A nanobody aimed at this glutaredoxin family protein from an Actinomycetes bacterium faces a mixed chemical problem. The site spans a helix and a neighboring strand, where greasy side chains that favor burial lie among glutamates that favor water or a polar partner. Every effect on binding described here comes from predicted structures, with nothing measured in a laboratory.

Target sequence: MPEQIQLTLVVRQGCHLCEVAEGNLARVLGRFSEEYPDTGYEVELAEIDSSPEFQKYTDEIPVLLINGKQVAFWRIDEDRVFEQLRILV

Starting nanobody: QVQLQESGGGLVQAGGSLRLSCAASGSYTRIERDDWDRQAPGKQRELVATITDGGSTDYADSVKGRFTISRDNAKNTVYLQMNSLKPEDTAVYYCNARVWWGEGTVMKYWGQGTQVTVSS

Here is the predicted structure of the unmutated complex.
Amino acid sequence: MPEQIQLTLVVRQGCHLCEVAEGNLARVLGRFSEEYPDTGYEVELAEIDSSPEFQKYTDEIPVLLINGKQVAFWRIDEDRVFEQLRILV
Amino acid sequence: QVQLQESGGGLVQAGGSLRLSCAASGSYTRIERDDWDRQAPGKQRELVATITDGGSTDYADSVKGRFTISRDNAKNTVYLQMNSLKPEDTAVYYCNARVWWGEGTVMKYWGQGTQVTVSS
């Protein structure tokens, strides 16, 4: 198994906060890749309306999960998320 | 945001053919890799075919020789040509794309899925 960190951003189409969060996440991951180039990750966006497993998050969209654990919702604090990723190096 | 929209699914008799399309829209820099996955009732989602931005392709053993993945970069559309269809190919087919963003990040986006039903 590759040592990959799994990130999921649970979103809804047309959601402005989701668009902002996507940009925040891209910046955090760019920063993370630069500082820890040997640590792999995979990030995916999951559309809540076609993802029954994520329905419990419907009032918290967007939700960021790292390795299945919710670490942020609504607004993504880039420094806090970066630290959550660093812990997994 | 990137949105993927599948089309081309439907009901077809065994031995028939279908062509699935996955159109990408939205704001993105480039797509590194496109995959088709499928999920049959009661089963886990499985990778069916992949194509990289360099044109390299790969297929699940169960579909080799019958399915062909291709991409039209001008239309930002990926296709899955499915020939010699069998009842066991019945599934919801999902496209997904790994998209490069300007800060060195890759994000994976999923389509909503399209149903393919192969009757015996």

Residues are numbered sequentially along each chain, without an antibody numbering scheme. The starting design, which has no dependable predicted placement on the target, is the initial running best.

## Candidate 1

Q: What does E103R+Y109R do in the binder's CDR3 loop?

A: The pair is predicted to be harmful. Two arginines might seem suited to an acidic target, but the binder finds no convincing position before or after, so contacts cannot explain the decline.

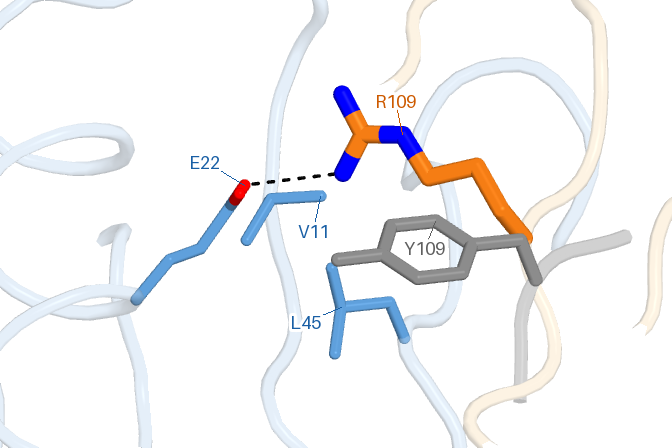
Y109R near target Val11, Glu22 and Leu45, with the old side chain gray, the new one orange and target residues blue. In every panel, a dashed line is a polar contact in that particular model; some don't hold up in repeat predictions, and the text doesn't count them.

## Candidate 2

Q: How does T105V+M107F, also in CDR3, fare?

A: It is predicted to be very helpful and becomes the running best. A defined pose appears, with binder Val105 against target Ala26 and Leu29, and binder Phe107 touching Glu22, Leu25, Ala26, Leu29, Val43 and Leu45. Trading a hydroxyl for a methyl and a flexible chain for a rigid ring probably suits this greasy patch between helix and strand.

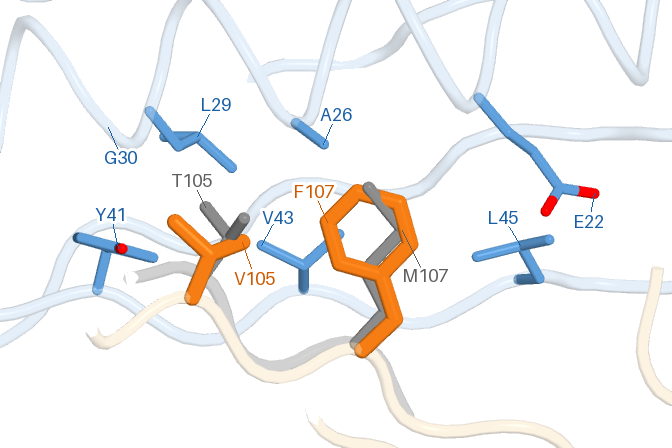
T105V+M107F with target Glu22, Ala26, Leu29, Val43 and Leu45.

## Candidate 3

Q: What if those positions take V105F+F107L?

A: The change is predicted to be very harmful. The contacts of binder Val105 and Phe107 give way to an uncertain pose. Both positions remain hydrophobic, so size and shape presumably matter too.

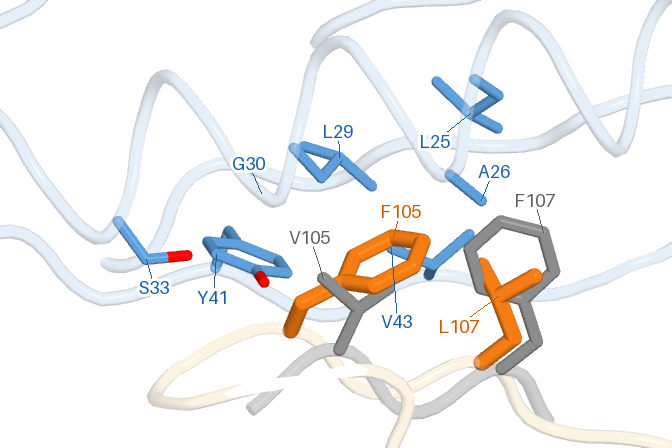
V105F+F107L with target Leu25, Ala26, Leu29 and Val43.

## Candidate 4

Q: What follows from W101Y+F107L in CDR3?

A: These swaps are predicted to be strongly harmful. Binder Trp101 lay against target Glu22 and Ala26 while Phe107 bridged helix and strand. With both side chains smaller, no reliable placement remains, perhaps because too little surface is buried.

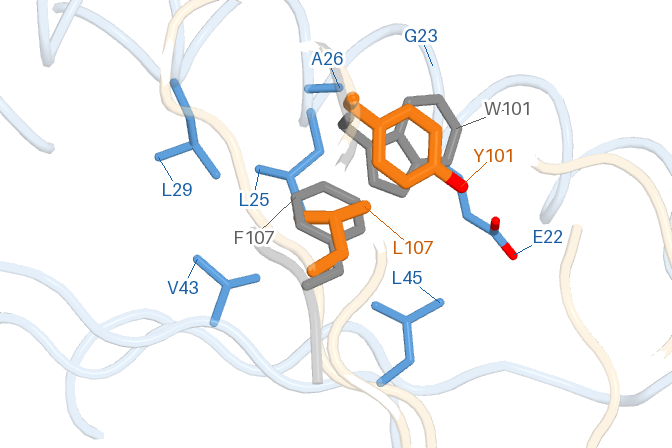
W101Y+F107L with target Glu22, Ala26, Leu29 and Val43.

## Candidate 5

Q: What about moving a hydroxyl within CDR3, through F107Y+Y109F?

A: The move is predicted to be very harmful, and the pose becomes doubtful. Binder Tyr109 touched target Leu45 and hydrogen-bonded to Glu22, a bond that phenylalanine's side chain cannot make. Tyr107, meanwhile, may push a polar group into the greasy patch.

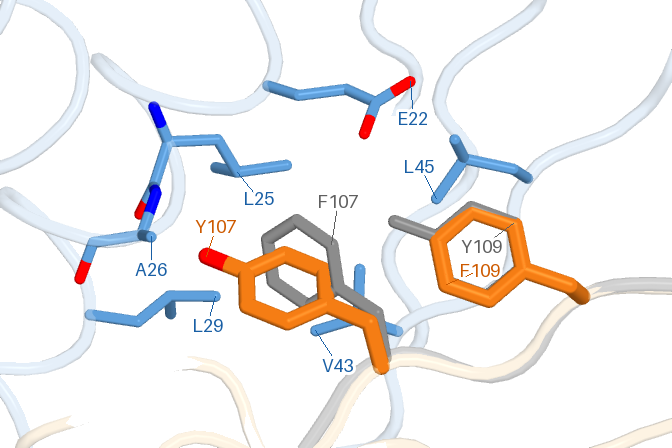
F107Y+Y109F laid onto the earlier pose, with target Glu22, Leu25, Val43 and Leu45.

## Candidate 6

Q: How does CDR3 respond to V105M+K108Y?

A: The result is predicted to be severely harmful, leaving no trustworthy pose. Binder Lys108 rested against target Glu44 and formed backbone hydrogen bonds with Val43 and Leu45. Tyrosine keeps those backbone groups but loses the positive charge beside Glu44, and methionine may fit the helix less neatly than Val105.

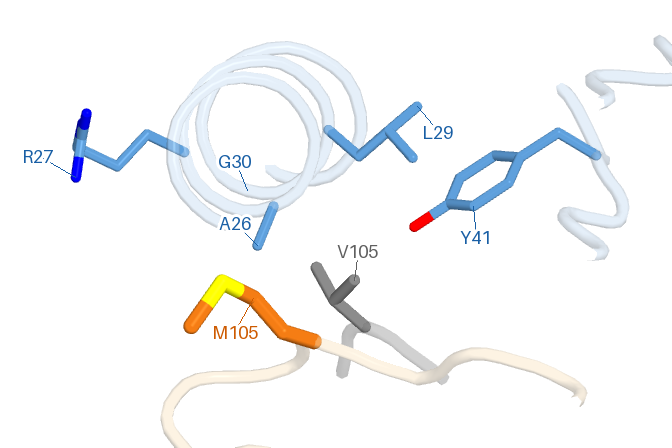
V105M laid onto the earlier pose, with target Ala26, Leu29 and Gly30.

## Candidate 7

Q: What is the effect of G104D+F107N in CDR3?

A: It is predicted to be very harmful. Binder Gly104 only grazed target Tyr41, whereas Phe107 made broad contact, and the variant cannot be placed with confidence. Small, polar asparagine is probably a poor partner for leucines and valine, though losing glycine's flexibility could also count.

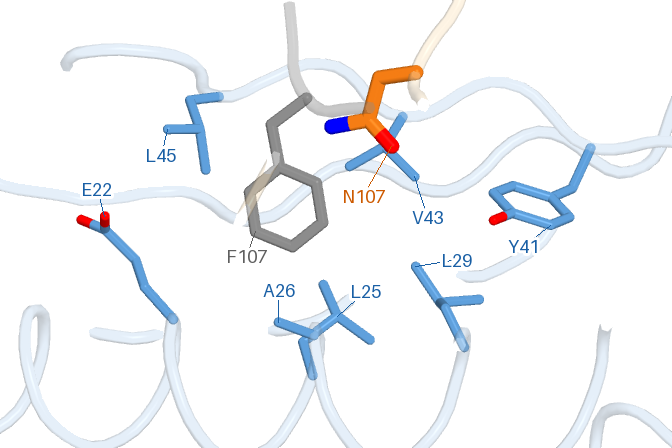
F107N with target Leu25, Leu29, Val43 and Leu45.

## Candidate 8

Q: Where does G104N+Y109R leave the same loop?

A: The pair is predicted to be highly harmful, and the pose is no longer clear. Arginine could in principle pair with target Glu22, but may not reproduce the way binder Tyr109 both bonds to it and covers Leu45. Asn104 may also restrict the loop near target Tyr41.

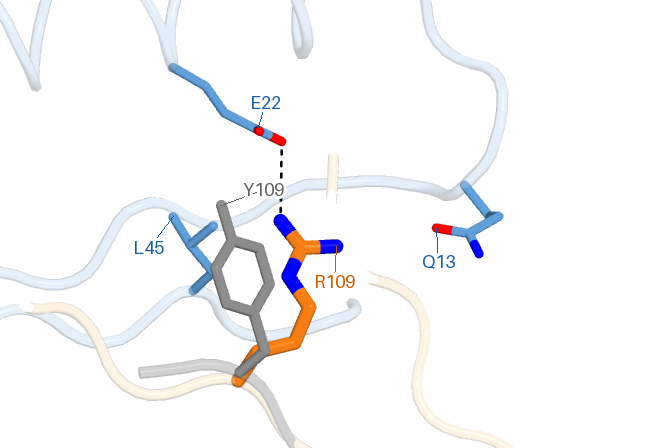
Y109R with target Gln13, Glu22 and Leu45.

## Candidate 9

Q: What if the CDR3 ring shifts one place, through F107L+K108F?

A: This too is predicted to be very harmful, with no settled pose. Neighboring side chains in an extended segment point opposite ways, so binder Phe108 probably cannot take over for Phe107. It also replaces the lysine beside target Glu44.

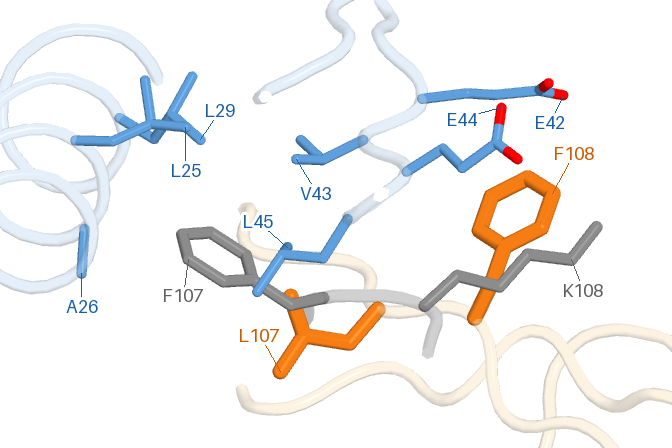
F107L+K108F with target Leu25, Val43, Glu44 and Leu45.

## Candidate 10

Q: How does V106P+Y109D perform in CDR3?

A: It is predicted to be strongly harmful, and the placement turns uncertain. Binder Val106 only brushed target Val43, but proline could distort the backbone approaching the strand. Aspartate at 109 would put negative charge where tyrosine bonded to target Glu22.

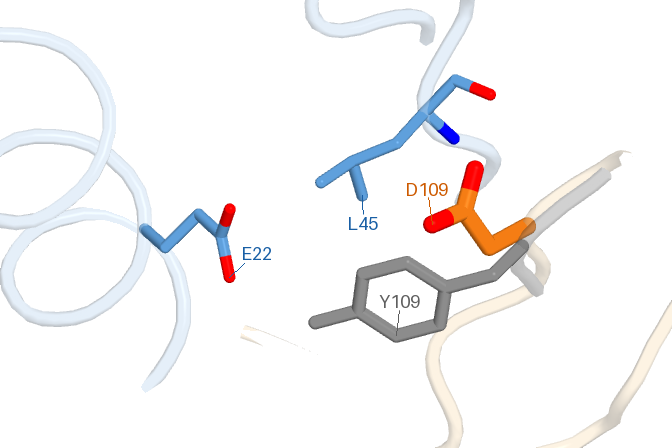
Y109D laid onto the earlier pose, with target Glu22 and Leu45.

## Candidate 11

Q: What comes of E103G+V105D in CDR3?

A: The combination is predicted to be very harmful and yields no credible pose. Binder Glu103 scarcely reached target Gly30, while Val105 covered Ala26 and Leu29. Burying aspartate there is probably costly, and an extra glycine may loosen the loop.

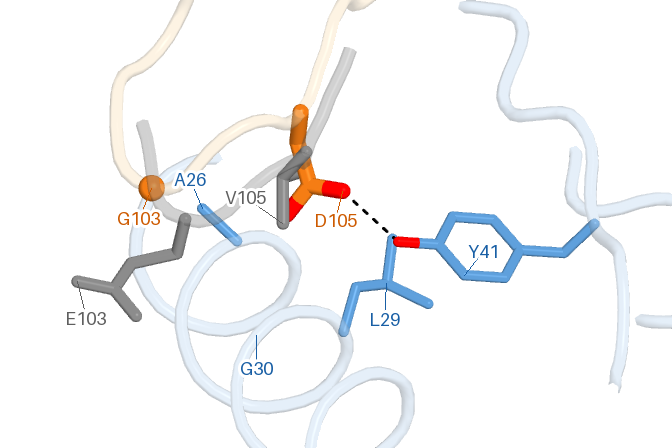
E103G+V105D with target Ala26, Leu29 and Gly30.

## Candidate 12

Q: What does W101I+E103Y bring to CDR3?

A: It is predicted to be helpful and is carried forward as the running best. Binder Ile101 keeps tryptophan's contact with target Ala26 but gives up Glu22. Tyr103 lies against Ala26 and Arg27, where glutamate only skimmed Gly30. Its ring plausibly covers more of the helix, although neither swap is tested alone.

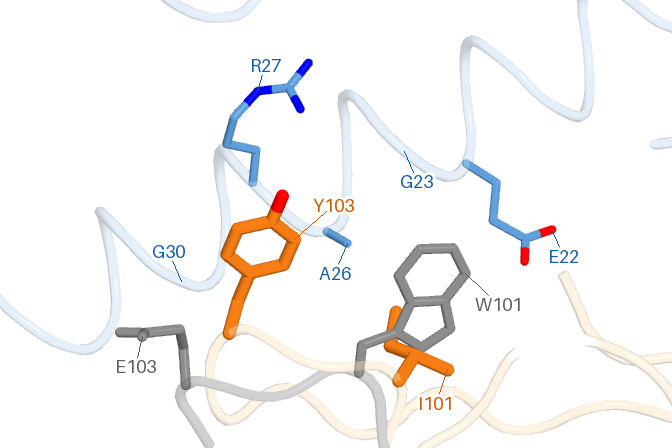
W101I+E103Y with target Glu22, Ala26, Arg27 and Gly30.

## Candidate 13

Q: How does W100L+I101T compare in that loop?

A: The pair is predicted to be harmless but brings no gain, so the running best stands. Binder position 100 has no lasting target contact with either side chain. Thr101 touches target Ala26 more faintly than isoleucine, suggesting some tolerance at this edge.

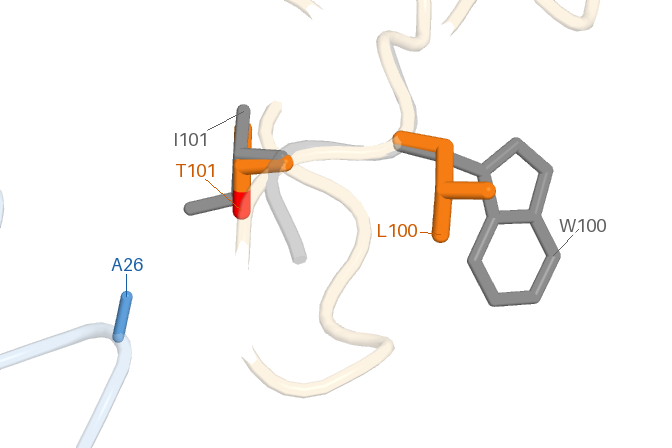
W100L+I101T with target Ala26.

## Candidate 14

Q: What happens with two CDR3 lysines, Y103K+V105K?

A: They are predicted to be very harmful, and confidence in the pose is lost. Binder Tyr103 sat against target Ala26 and Arg27, and Val105 against Leu29. Positive charge probably suits neither the arginine nor the nonpolar surface.

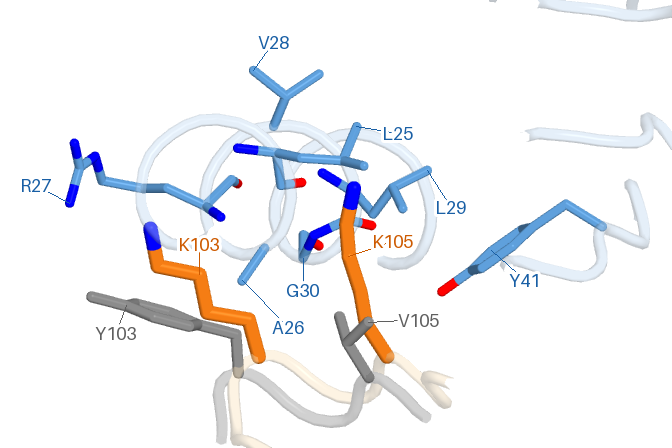
Y103K+V105K laid onto the earlier pose, with target Ala26, Arg27 and Leu29.

## Candidate 15

Q: What about D34S+W100L, in CDR1 and CDR3 respectively?

A: This pair is predicted to be helpful and joins the running best. Neither position holds a steady target contact before or after, though binder Val105 regains target Ala26. An indirect effect on loop shape is possible, but the contacts do not establish the cause.

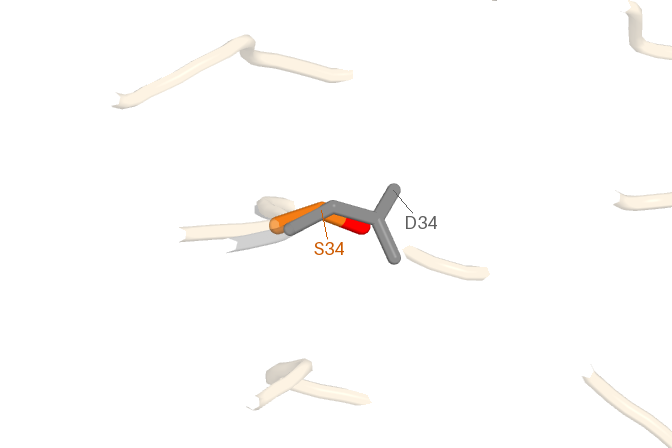
D34S, with no target residue close enough to be drawn.

## Candidate 16

Q: What does Y28F+D58N do in CDR1 and CDR2?

A: It is predicted to be harmless, with no real advantage, and is not kept. Neither position engages the target steadily in either form. Elsewhere, binder Tyr109 adds packing against target Glu22, while binder Gln3 leaves Gln13 and Val105 leaves Ala26, shifts that may offset each other.

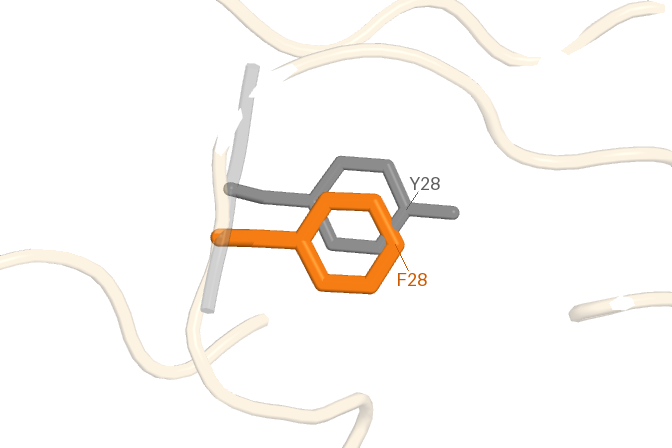
Y28F, with no target residue near enough to be drawn.

## Candidate 17

Q: How does D53S+T57I fare in CDR2?

A: The swaps are predicted to be neutral, leaving the running best in place. One removes a charge and the other adds hydrophobic bulk, but neither old nor new side chains make sustained target contact, which probably explains the indifference.

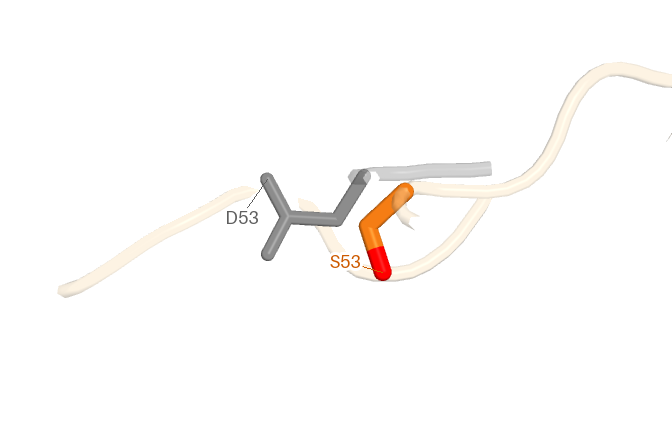
D53S, with no target residue within drawing range.

## Candidate 18

Q: What is the result of V105A+F107L in CDR3?

A: It is predicted to be very harmful, although a pose survives. Binder Ala105 keeps target Ala26 but loses Leu29. Leu107 keeps Glu22, Val43 and Leu45 but misses Leu25 and Ala26. The smaller side chains apparently cover too little of the helix, despite added packing between binder Tyr109 and target Glu22.

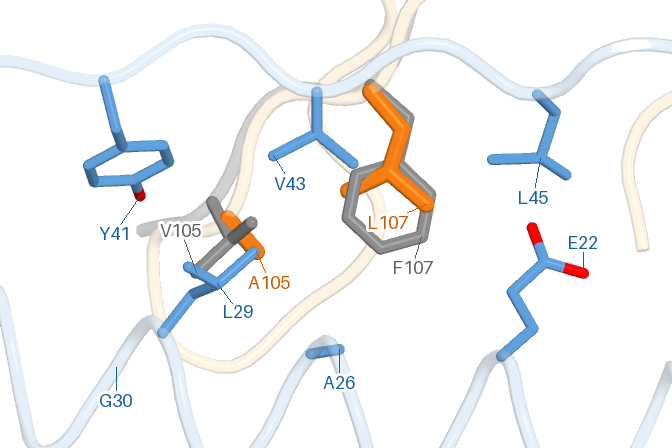
V105A+F107L with target Glu22, Ala26, Leu29, Val43 and Leu45.

## Candidate 19

Q: What does F107Y+Y109R do to CDR3?

A: The pair is predicted to be strongly harmful, with no dependable pose. Binder Phe107 spanned helix and strand, and Tyr109 linked target Glu22 and Leu45. Both replacements are more polar, which probably sits badly on the hydrophobic surface they share.

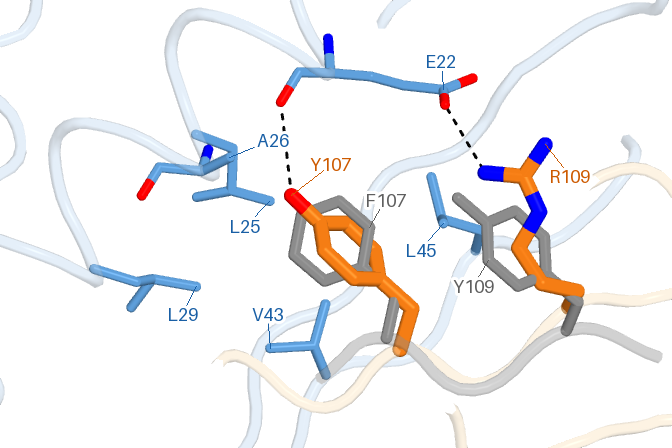
F107Y+Y109R with target Glu22, Leu25, Val43 and Leu45.

## What the target wants

Candidate 15 is the overall best, carrying D34S+W100L+W101I+E103Y+T105V+M107F. It is predicted to be far better than the start, with a modelled interface of moderate confidence.

Final nanobody: QVQLQESGGGLVQAGGSLRLSCAASGSYTRIERSDWDRQAPGKQRELVATITDGGSTDYADSVKGRFTISRDNAKNTVYLQMNSLKPEDTAVYYCNARVLIGYGVVFKYWGQGTQVTVSS

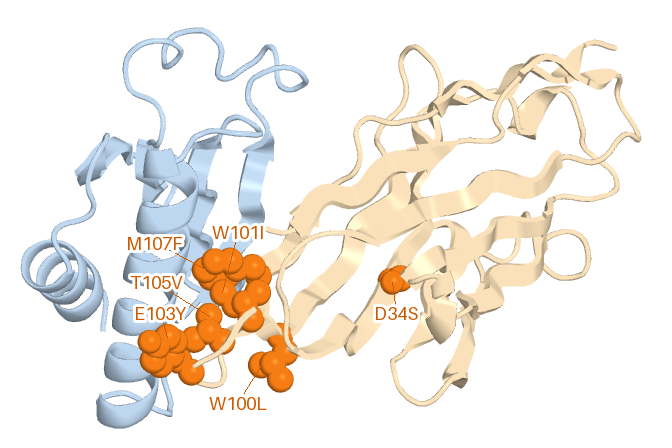
The whole final complex, with the target pale blue, the binder pale orange and side chains that differ from the start as orange spheres.

The predictions favor an interface carried by CDR3. At its center they favor phenylalanine at binder position 107, reaching target Glu22, Leu25, Ala26, Val43 and Leu45, and compact, nonpolar valine at 105, against Ala26 and Leu29. Along the helix, they favor an aromatic ring at 103 beside target Arg27, with isoleucine at a seemingly more tolerant 101.

Along the strand, they favor keeping binder Lys108, which lies beside target Glu44 and pairs its backbone with Val43 and Leu45, and Tyr109, which touches Leu45 and hydrogen-bonds to Glu22. Binder framework residues Gln1 and Gln3 add contacts with target Glu19, Glu22 and Gln13, but are never varied.

The predictions argue against charge or a different size at 105, smaller or more polar residues at 107, and replacing Lys108 or Tyr109. Since every candidate changes two residues, these preferences are inferences from pairs of swaps.